Side-chain replacements in a minibinder against a nuclear transport factor 2 family protein

The surface that the binder covers on this target, a nuclear transport factor 2 family protein from an Anaerolineales bacterium, combines an aromatic patch, the side of a helix, and strands and loops bearing acidic and nonpolar residues. All complexes described here are models, and every binding outcome is a prediction drawn from them rather than a measurement.

The target sequence is MVRPARPVALMTTPSPLQAAAAFLEAFDNLDWEPFSRAIAPDATIFMPFANVIRRLDGHEQIAAVFQPFFAQVRQQRPGPPYLNLHPLDLTCQQSGHLALVTFHLDDGPIWCRRTLIFEQLQGQWLLIHLHASNMPTIPTPS

The 65-residue starting binder is NKSMEKAKKFFDEKFAALTEKNRDLFSKFLDKNLDKEEFKKMNDSEKAHSLTYHLLKFIFLSGVP

Each design is made from, and compared with, the working design, the best one so far. Replaced residues belong to the binder, and the partners they touch belong to the target.

F29L/L56F alters Phe29, which rests on the target's Asp107 and Pro109, and Leu56, which meets Gln72, Val73 and Gln76. The pair is predicted to impair binding severely, and no reliable complex emerges. Losing one ring or crowding the target helix with another could be responsible.

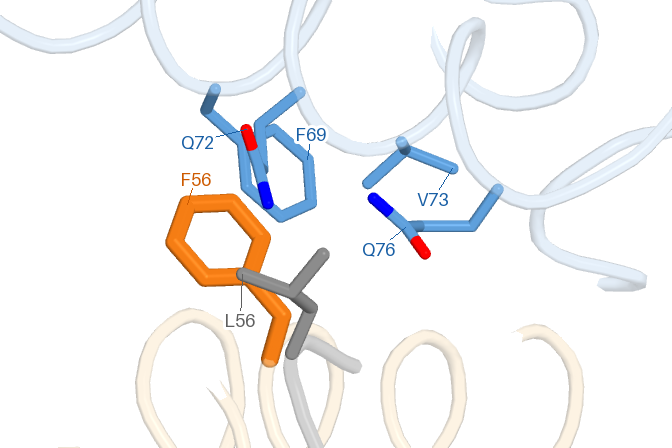
L56F near target Phe69, Gln72, Val73 and Gln76, with the old side chain gray, the new one orange and target residues blue. Throughout, dashed lines are the polar contacts of just the one model drawn; the text counts only contacts that most of the models share.

K32R/F60N replaces Lys32, salt-bridged to target Asp106, and Phe60, nestled among Phe27, Met47, Phe49, Val65, Phe66 and Phe69. Predicted binding is greatly impaired, with no dependable binding arrangement. Arginine keeps the charge, so the likelier cause is a small polar amide in a hydrophobic pocket.

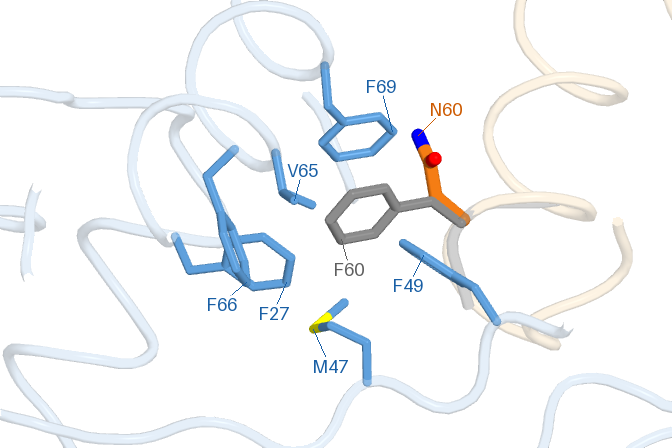
F60N, overlaid on the earlier design's pose, among target Phe27, Met47, Phe49, Val65, Phe66 and Phe69.

K28M changes a lysine lying against target Pro109. It is predicted to leave binding essentially unchanged. Methionine keeps that contact and reaches Ile138, suggesting that the charge here matters little.

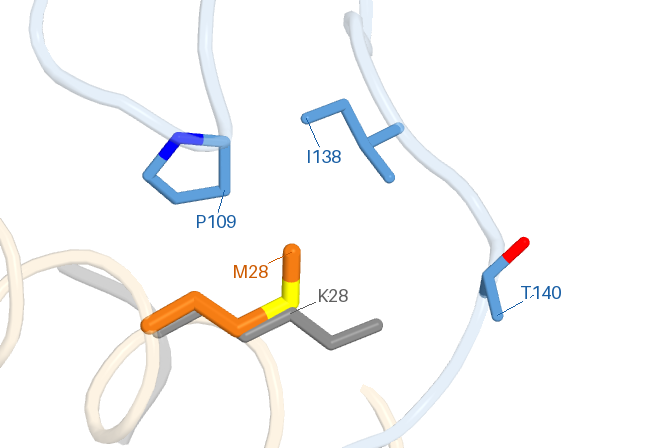
K28M beside target Pro109, Ile138 and Thr140.

In L61K, the original leucine hydrogen-bonds through its backbone to target Arg114 and Asn134. The replacement is predicted to impair binding sharply. Lysine retains those bonds and forms a salt bridge with Asp107, while binder Lys57 loses its hydrogen bond to target Leu83. The new ion pair probably cannot repay the cost of partly burying a charge.

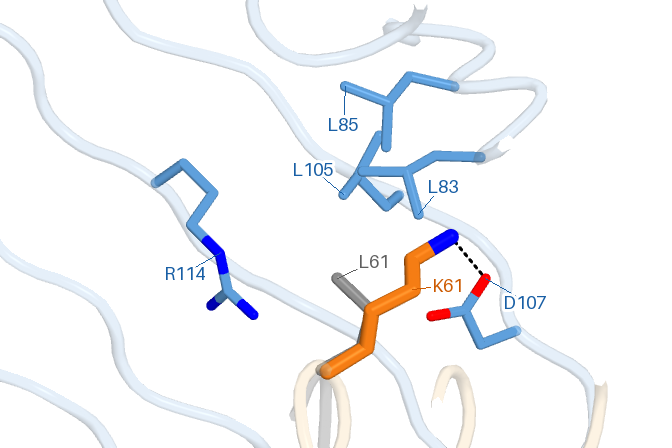
L61K with target Leu83, Leu85, Leu105, Asp107 and Arg114.

A7T concerns an alanine that only grazes target Gln76. No appreciable change in binding is predicted. Threonine remains just as peripheral.

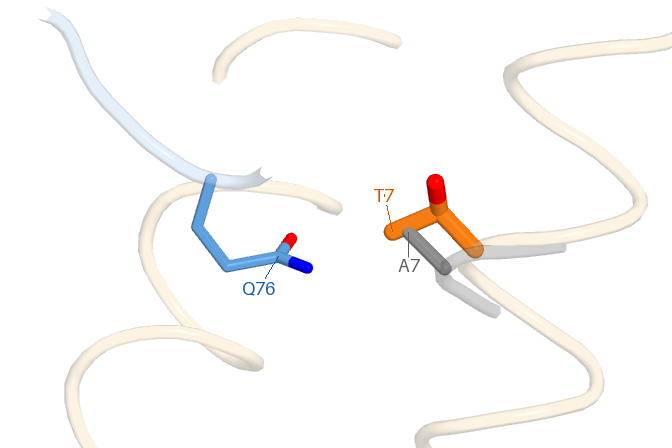
A7T near target Gln76.

F29Y adds a hydroxyl to the ring resting on target Asp107 and Pro109. This is predicted to improve binding, and the variant becomes the working design. Tyrosine keeps the same partners and shows no new hydrogen bond, so its contacts do not explain the gain.

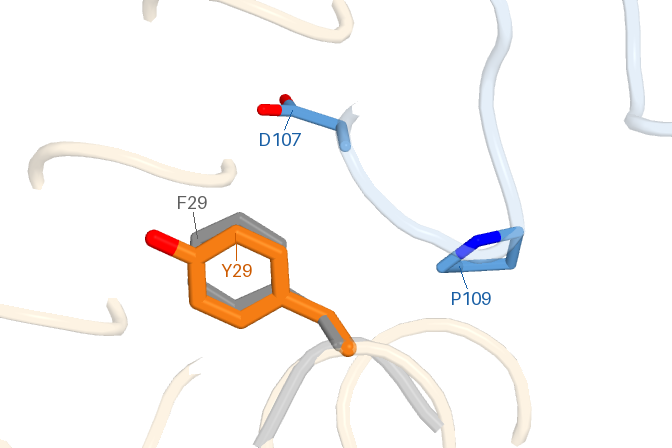
F29Y against target Asp107 and Pro109.

Y29F/P65K removes that hydroxyl and replaces binder Pro65, which touches target Ala50. Predicted binding stays about level, and the working design keeps tyrosine. Phe29 holds the same partners, while Lys65 finds no lasting one. Either the hydroxyl contributes little or the two replacements offset each other.

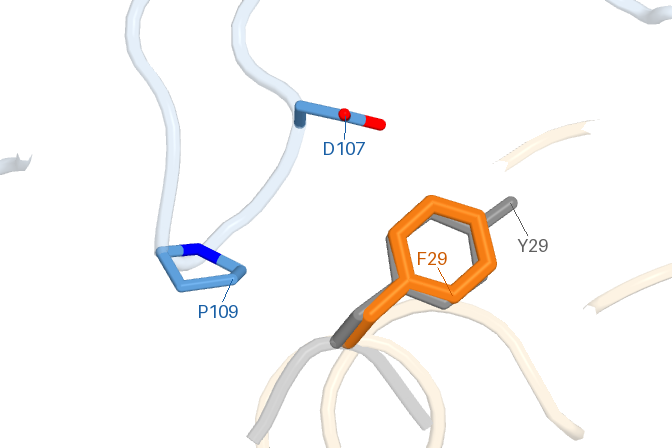
Y29F against target Asp107 and Pro109.

K57R/L61K replaces Lys57, hydrogen-bonded to the target's Leu83 backbone, and Leu61, which now also touches Asp107. Together they are predicted to impair binding heavily. Both new residues form salt bridges with Asp107, and Arg57 bonds to the Leu83 and Asn84 backbones. Lys61, however, lies against nonpolar Leu85 and Leu105, again suggesting a poorly accommodated charge.

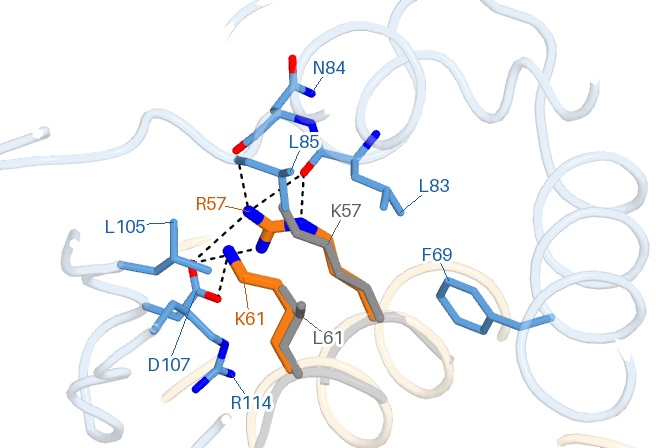
K57R/L61K with target Leu83, Asn84, Leu85, Leu105, Asp107 and Arg114.

L61Q puts a neutral amide in place of the same leucine beside target Asp107. Binding is predicted to be impaired, though less than with lysine. Glutamine hydrogen-bonds to Asp107, but binder Tyr53 and Phe60 lose contact with target Tyr82 and Val65, respectively. Polarity itself seems costly here, and charge more so.

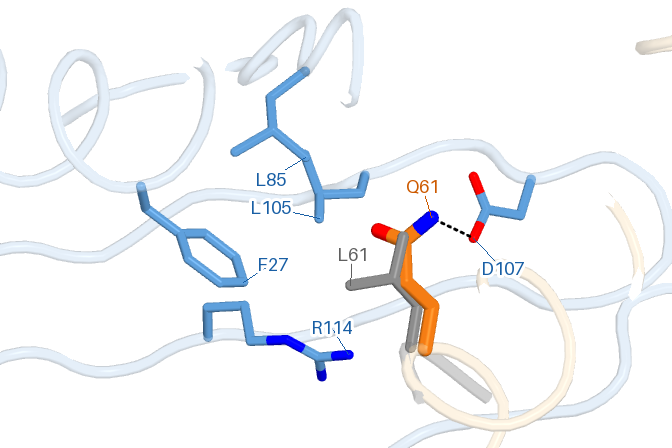
L61Q among target Phe27, Leu85, Leu105, Asp107 and Arg114.

K21F/G63L replaces Lys21, which has no consistent partner, and Gly63, which shares a backbone hydrogen bond with target Ala50. The combination is predicted to improve binding and is carried forward. Phe21 lies on Pro136, Thr140 and Pro141, while Leu63 meets Phe49 and bonds through its backbone to Asn134. Both cover additional nonpolar surface, a plausible benefit that cannot be assigned to either alone.

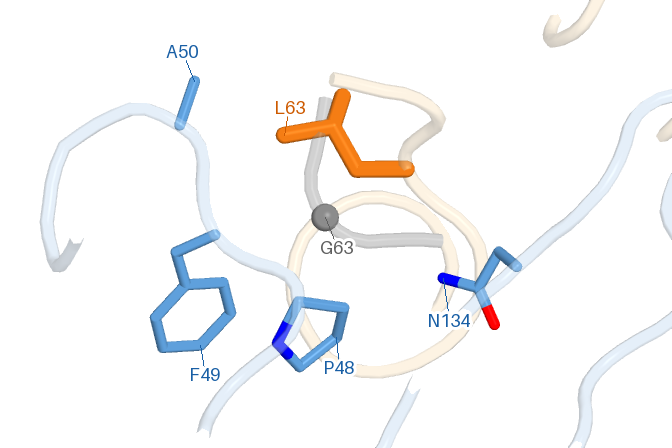
G63L beside target Pro48, Phe49, Ala50 and Asn134.

F60P substitutes proline for the ring in the target's aromatic pocket. A large impairment of binding is predicted, and modeling yields no trustworthy complex. Proline probably leaves the pocket underfilled and, lacking an amide hydrogen, may also distort the binder's helix.

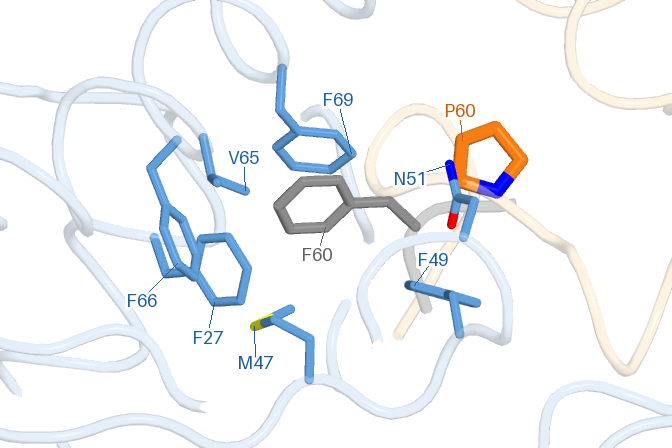
F60P with target Phe27, Met47, Phe49, Val65, Phe66 and Phe69.

H49T replaces a binder histidine that touches and hydrogen-bonds to target Gln76. It is predicted to impair binding. Threonine keeps the contact without the bond, perhaps because it is too short, and binder Phe10 loses touch with target Gln72.

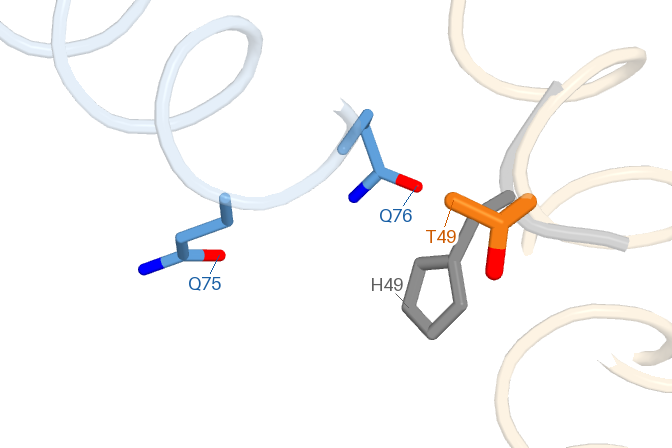
H49T near target Gln75 and Gln76.

F10M/N22Q/D44S/L56I changes Phe10, on target Gln72; Asn22 and Asp44, both without steady partners; and Leu56, on Gln72, Val73 and Gln76. The set is predicted to improve binding, and all four enter the working design. Ile56 trades Val73 for Phe69, Met10 merely brushes Gln75 and Gln76, and the other two stay unengaged. Isoleucine may fit the pocket rim better, but its contribution is not isolated.

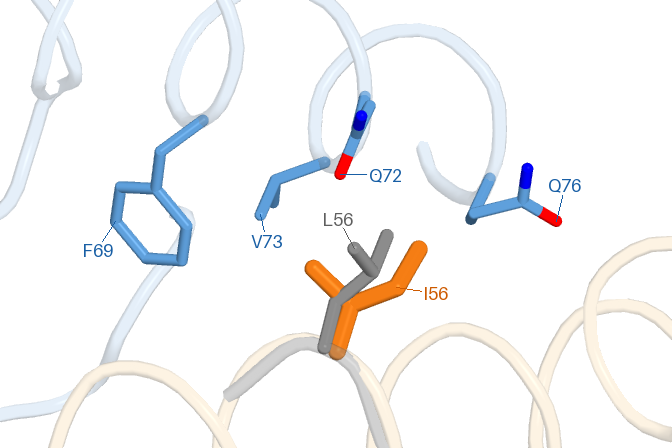
L56I against target Phe69, Gln72, Val73 and Gln76.

F60Y/S62R alters the pocket phenylalanine and Ser62, which hydrogen-bonds to target Asp107 and touches Ile110. Predicted binding is strongly impaired. Tyr60 bonds to Gln72 and still meets Phe49 and Phe69, but loses the rest of the pocket. Arg62 pairs with Asp107 yet sits near the like-charged Arg114. A displaced ring, charge repulsion or both could account for the loss.

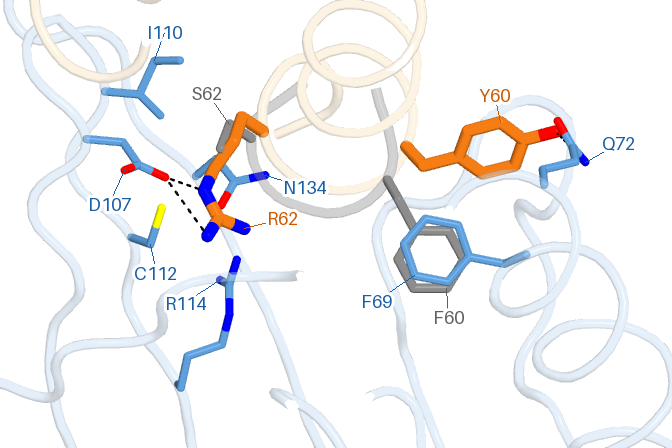
F60Y/S62R with target Phe69, Gln72, Asp107, Ile110, Cys112, Arg114 and Asn134.

K28I revisits the lysine that now touches target Pro109 and Ile138. Binding is predicted to remain much the same. Isoleucine keeps only Pro109; as with methionine, added hydrophobicity appears to bring no advantage.

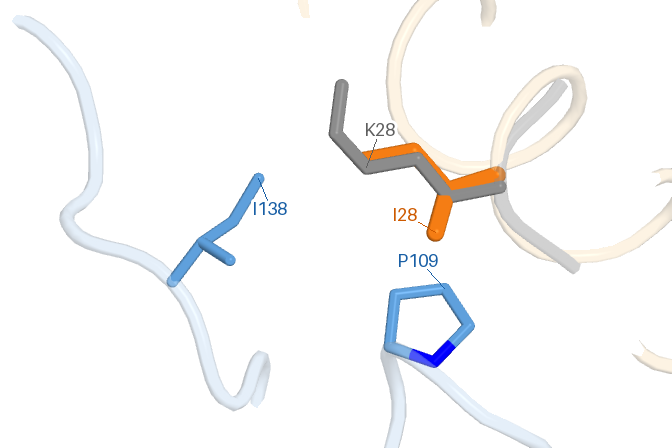
K28I beside target Pro109 and Ile138.

K14L/L25Y/K28A/K32N replaces Lys14, which skims target Gln72; Leu25, on Pro109, Ile110 and Ile138; Lys28, on Pro109 and Ile138; and Lys32, paired with Asp106. This design is predicted to impair binding. Leu14 has no stable partner, Ala28 retains only Pro109, and Asn32 leaves Asp106. Tyr25 bonds to the Ile138 backbone and reaches Pro136 and Pro141, both of which binder Phe21 loses. Competition between the two rings is one possible cause.

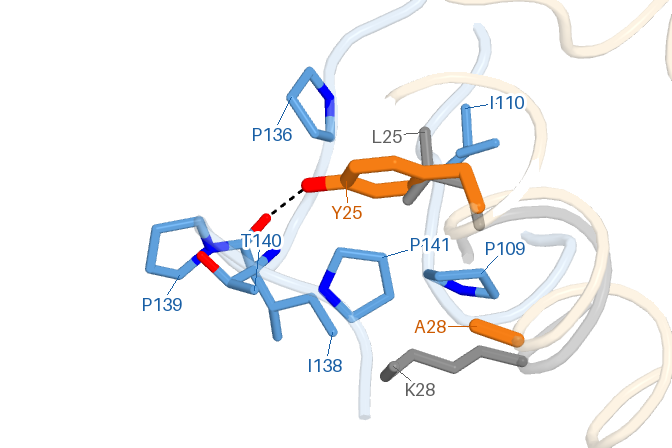
L25Y/K28A with target Pro109, Ile110, Pro136, Ile138 and Pro141.

K32Y exchanges the lysine that contacts target Asp106, Asp107 and Gly108. The prediction is for little change in binding. Tyrosine covers the same residues and hydrogen-bonds to Asp106, apparently an adequate substitute for the salt bridge.

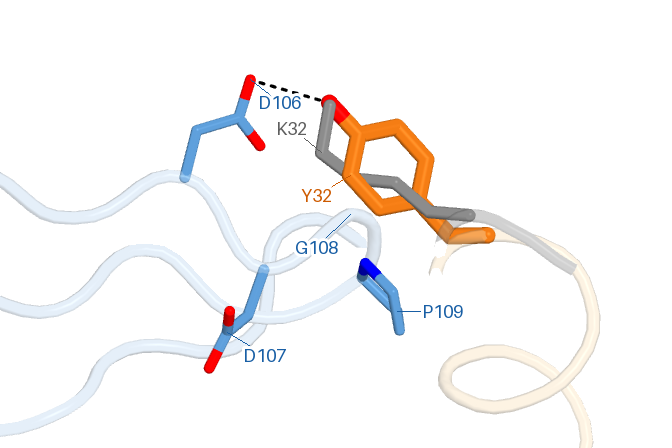
K32Y along target Asp106, Asp107, Gly108 and Pro109.

S62Y enlarges the serine beside target Asp107 and Ile110. Its predicted effect on binding is negligible. Tyrosine preserves the Asp107 hydrogen bond and reaches Leu105 and Cys112, while a few binder contacts elsewhere lapse. The site evidently has room for bulk without rewarding it.

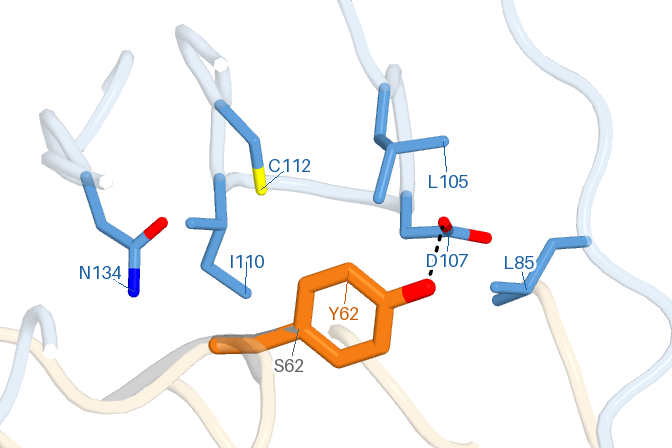
S62Y among target Leu105, Asp107, Ile110 and Cys112.

The best design overall carries F10M/K21F/N22Q/F29Y/D44S/L56I/G63L. It has a confidently modeled interface and is predicted to bind far better than the starting binder.

Its sequence is NKSMEKAKKMFDEKFAALTEFQRDLFSKYLDKNLDKEEFKKMNSSEKAHSLTYHLIKFIFLSLVP

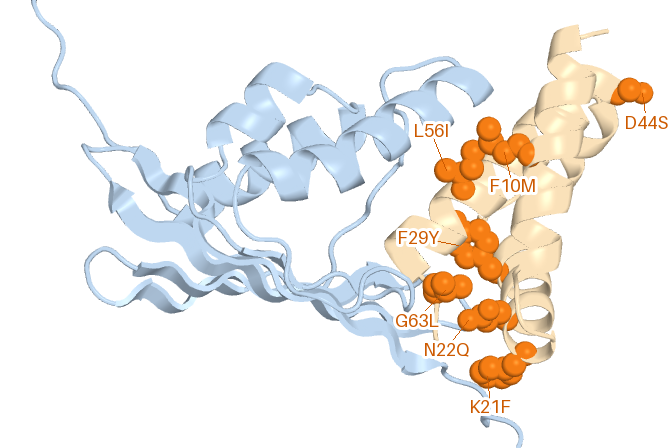
The final complex, with the target pale blue, the binder pale orange and side chains that differ from the start as orange spheres.

The predictions favor a hydrophobic center: phenylalanine at binder position 60 in the target's aromatic pocket, with leucine at 61. Along the target helix they favor histidine at 49, hydrogen-bonding to Gln76, and are consistent with an aliphatic residue at 56. Binder Tyr53 and Lys57 bond to the target backbone at Tyr82 and Leu83, though neither is tested alone. An aromatic ring at 29 suits target Asp107 and Pro109, and Phe21 with Leu63 is favored as a pair, covering the proline-rich tail and target Phe49. Position 32 accepts lysine or tyrosine facing Asp106, position 62 accepts serine or tyrosine bonding to Asp107, and positions 7 and 28 tolerate the single replacements tried.

The predictions argue against polar or charged side chains at 61, even when they gain a bond to Asp107, and against proline at 60. Asparagine or tyrosine at 60, arginine at 62, tyrosine at 25, leucine at 29 and phenylalanine at 56 also warrant caution, although each appears only alongside other replacements.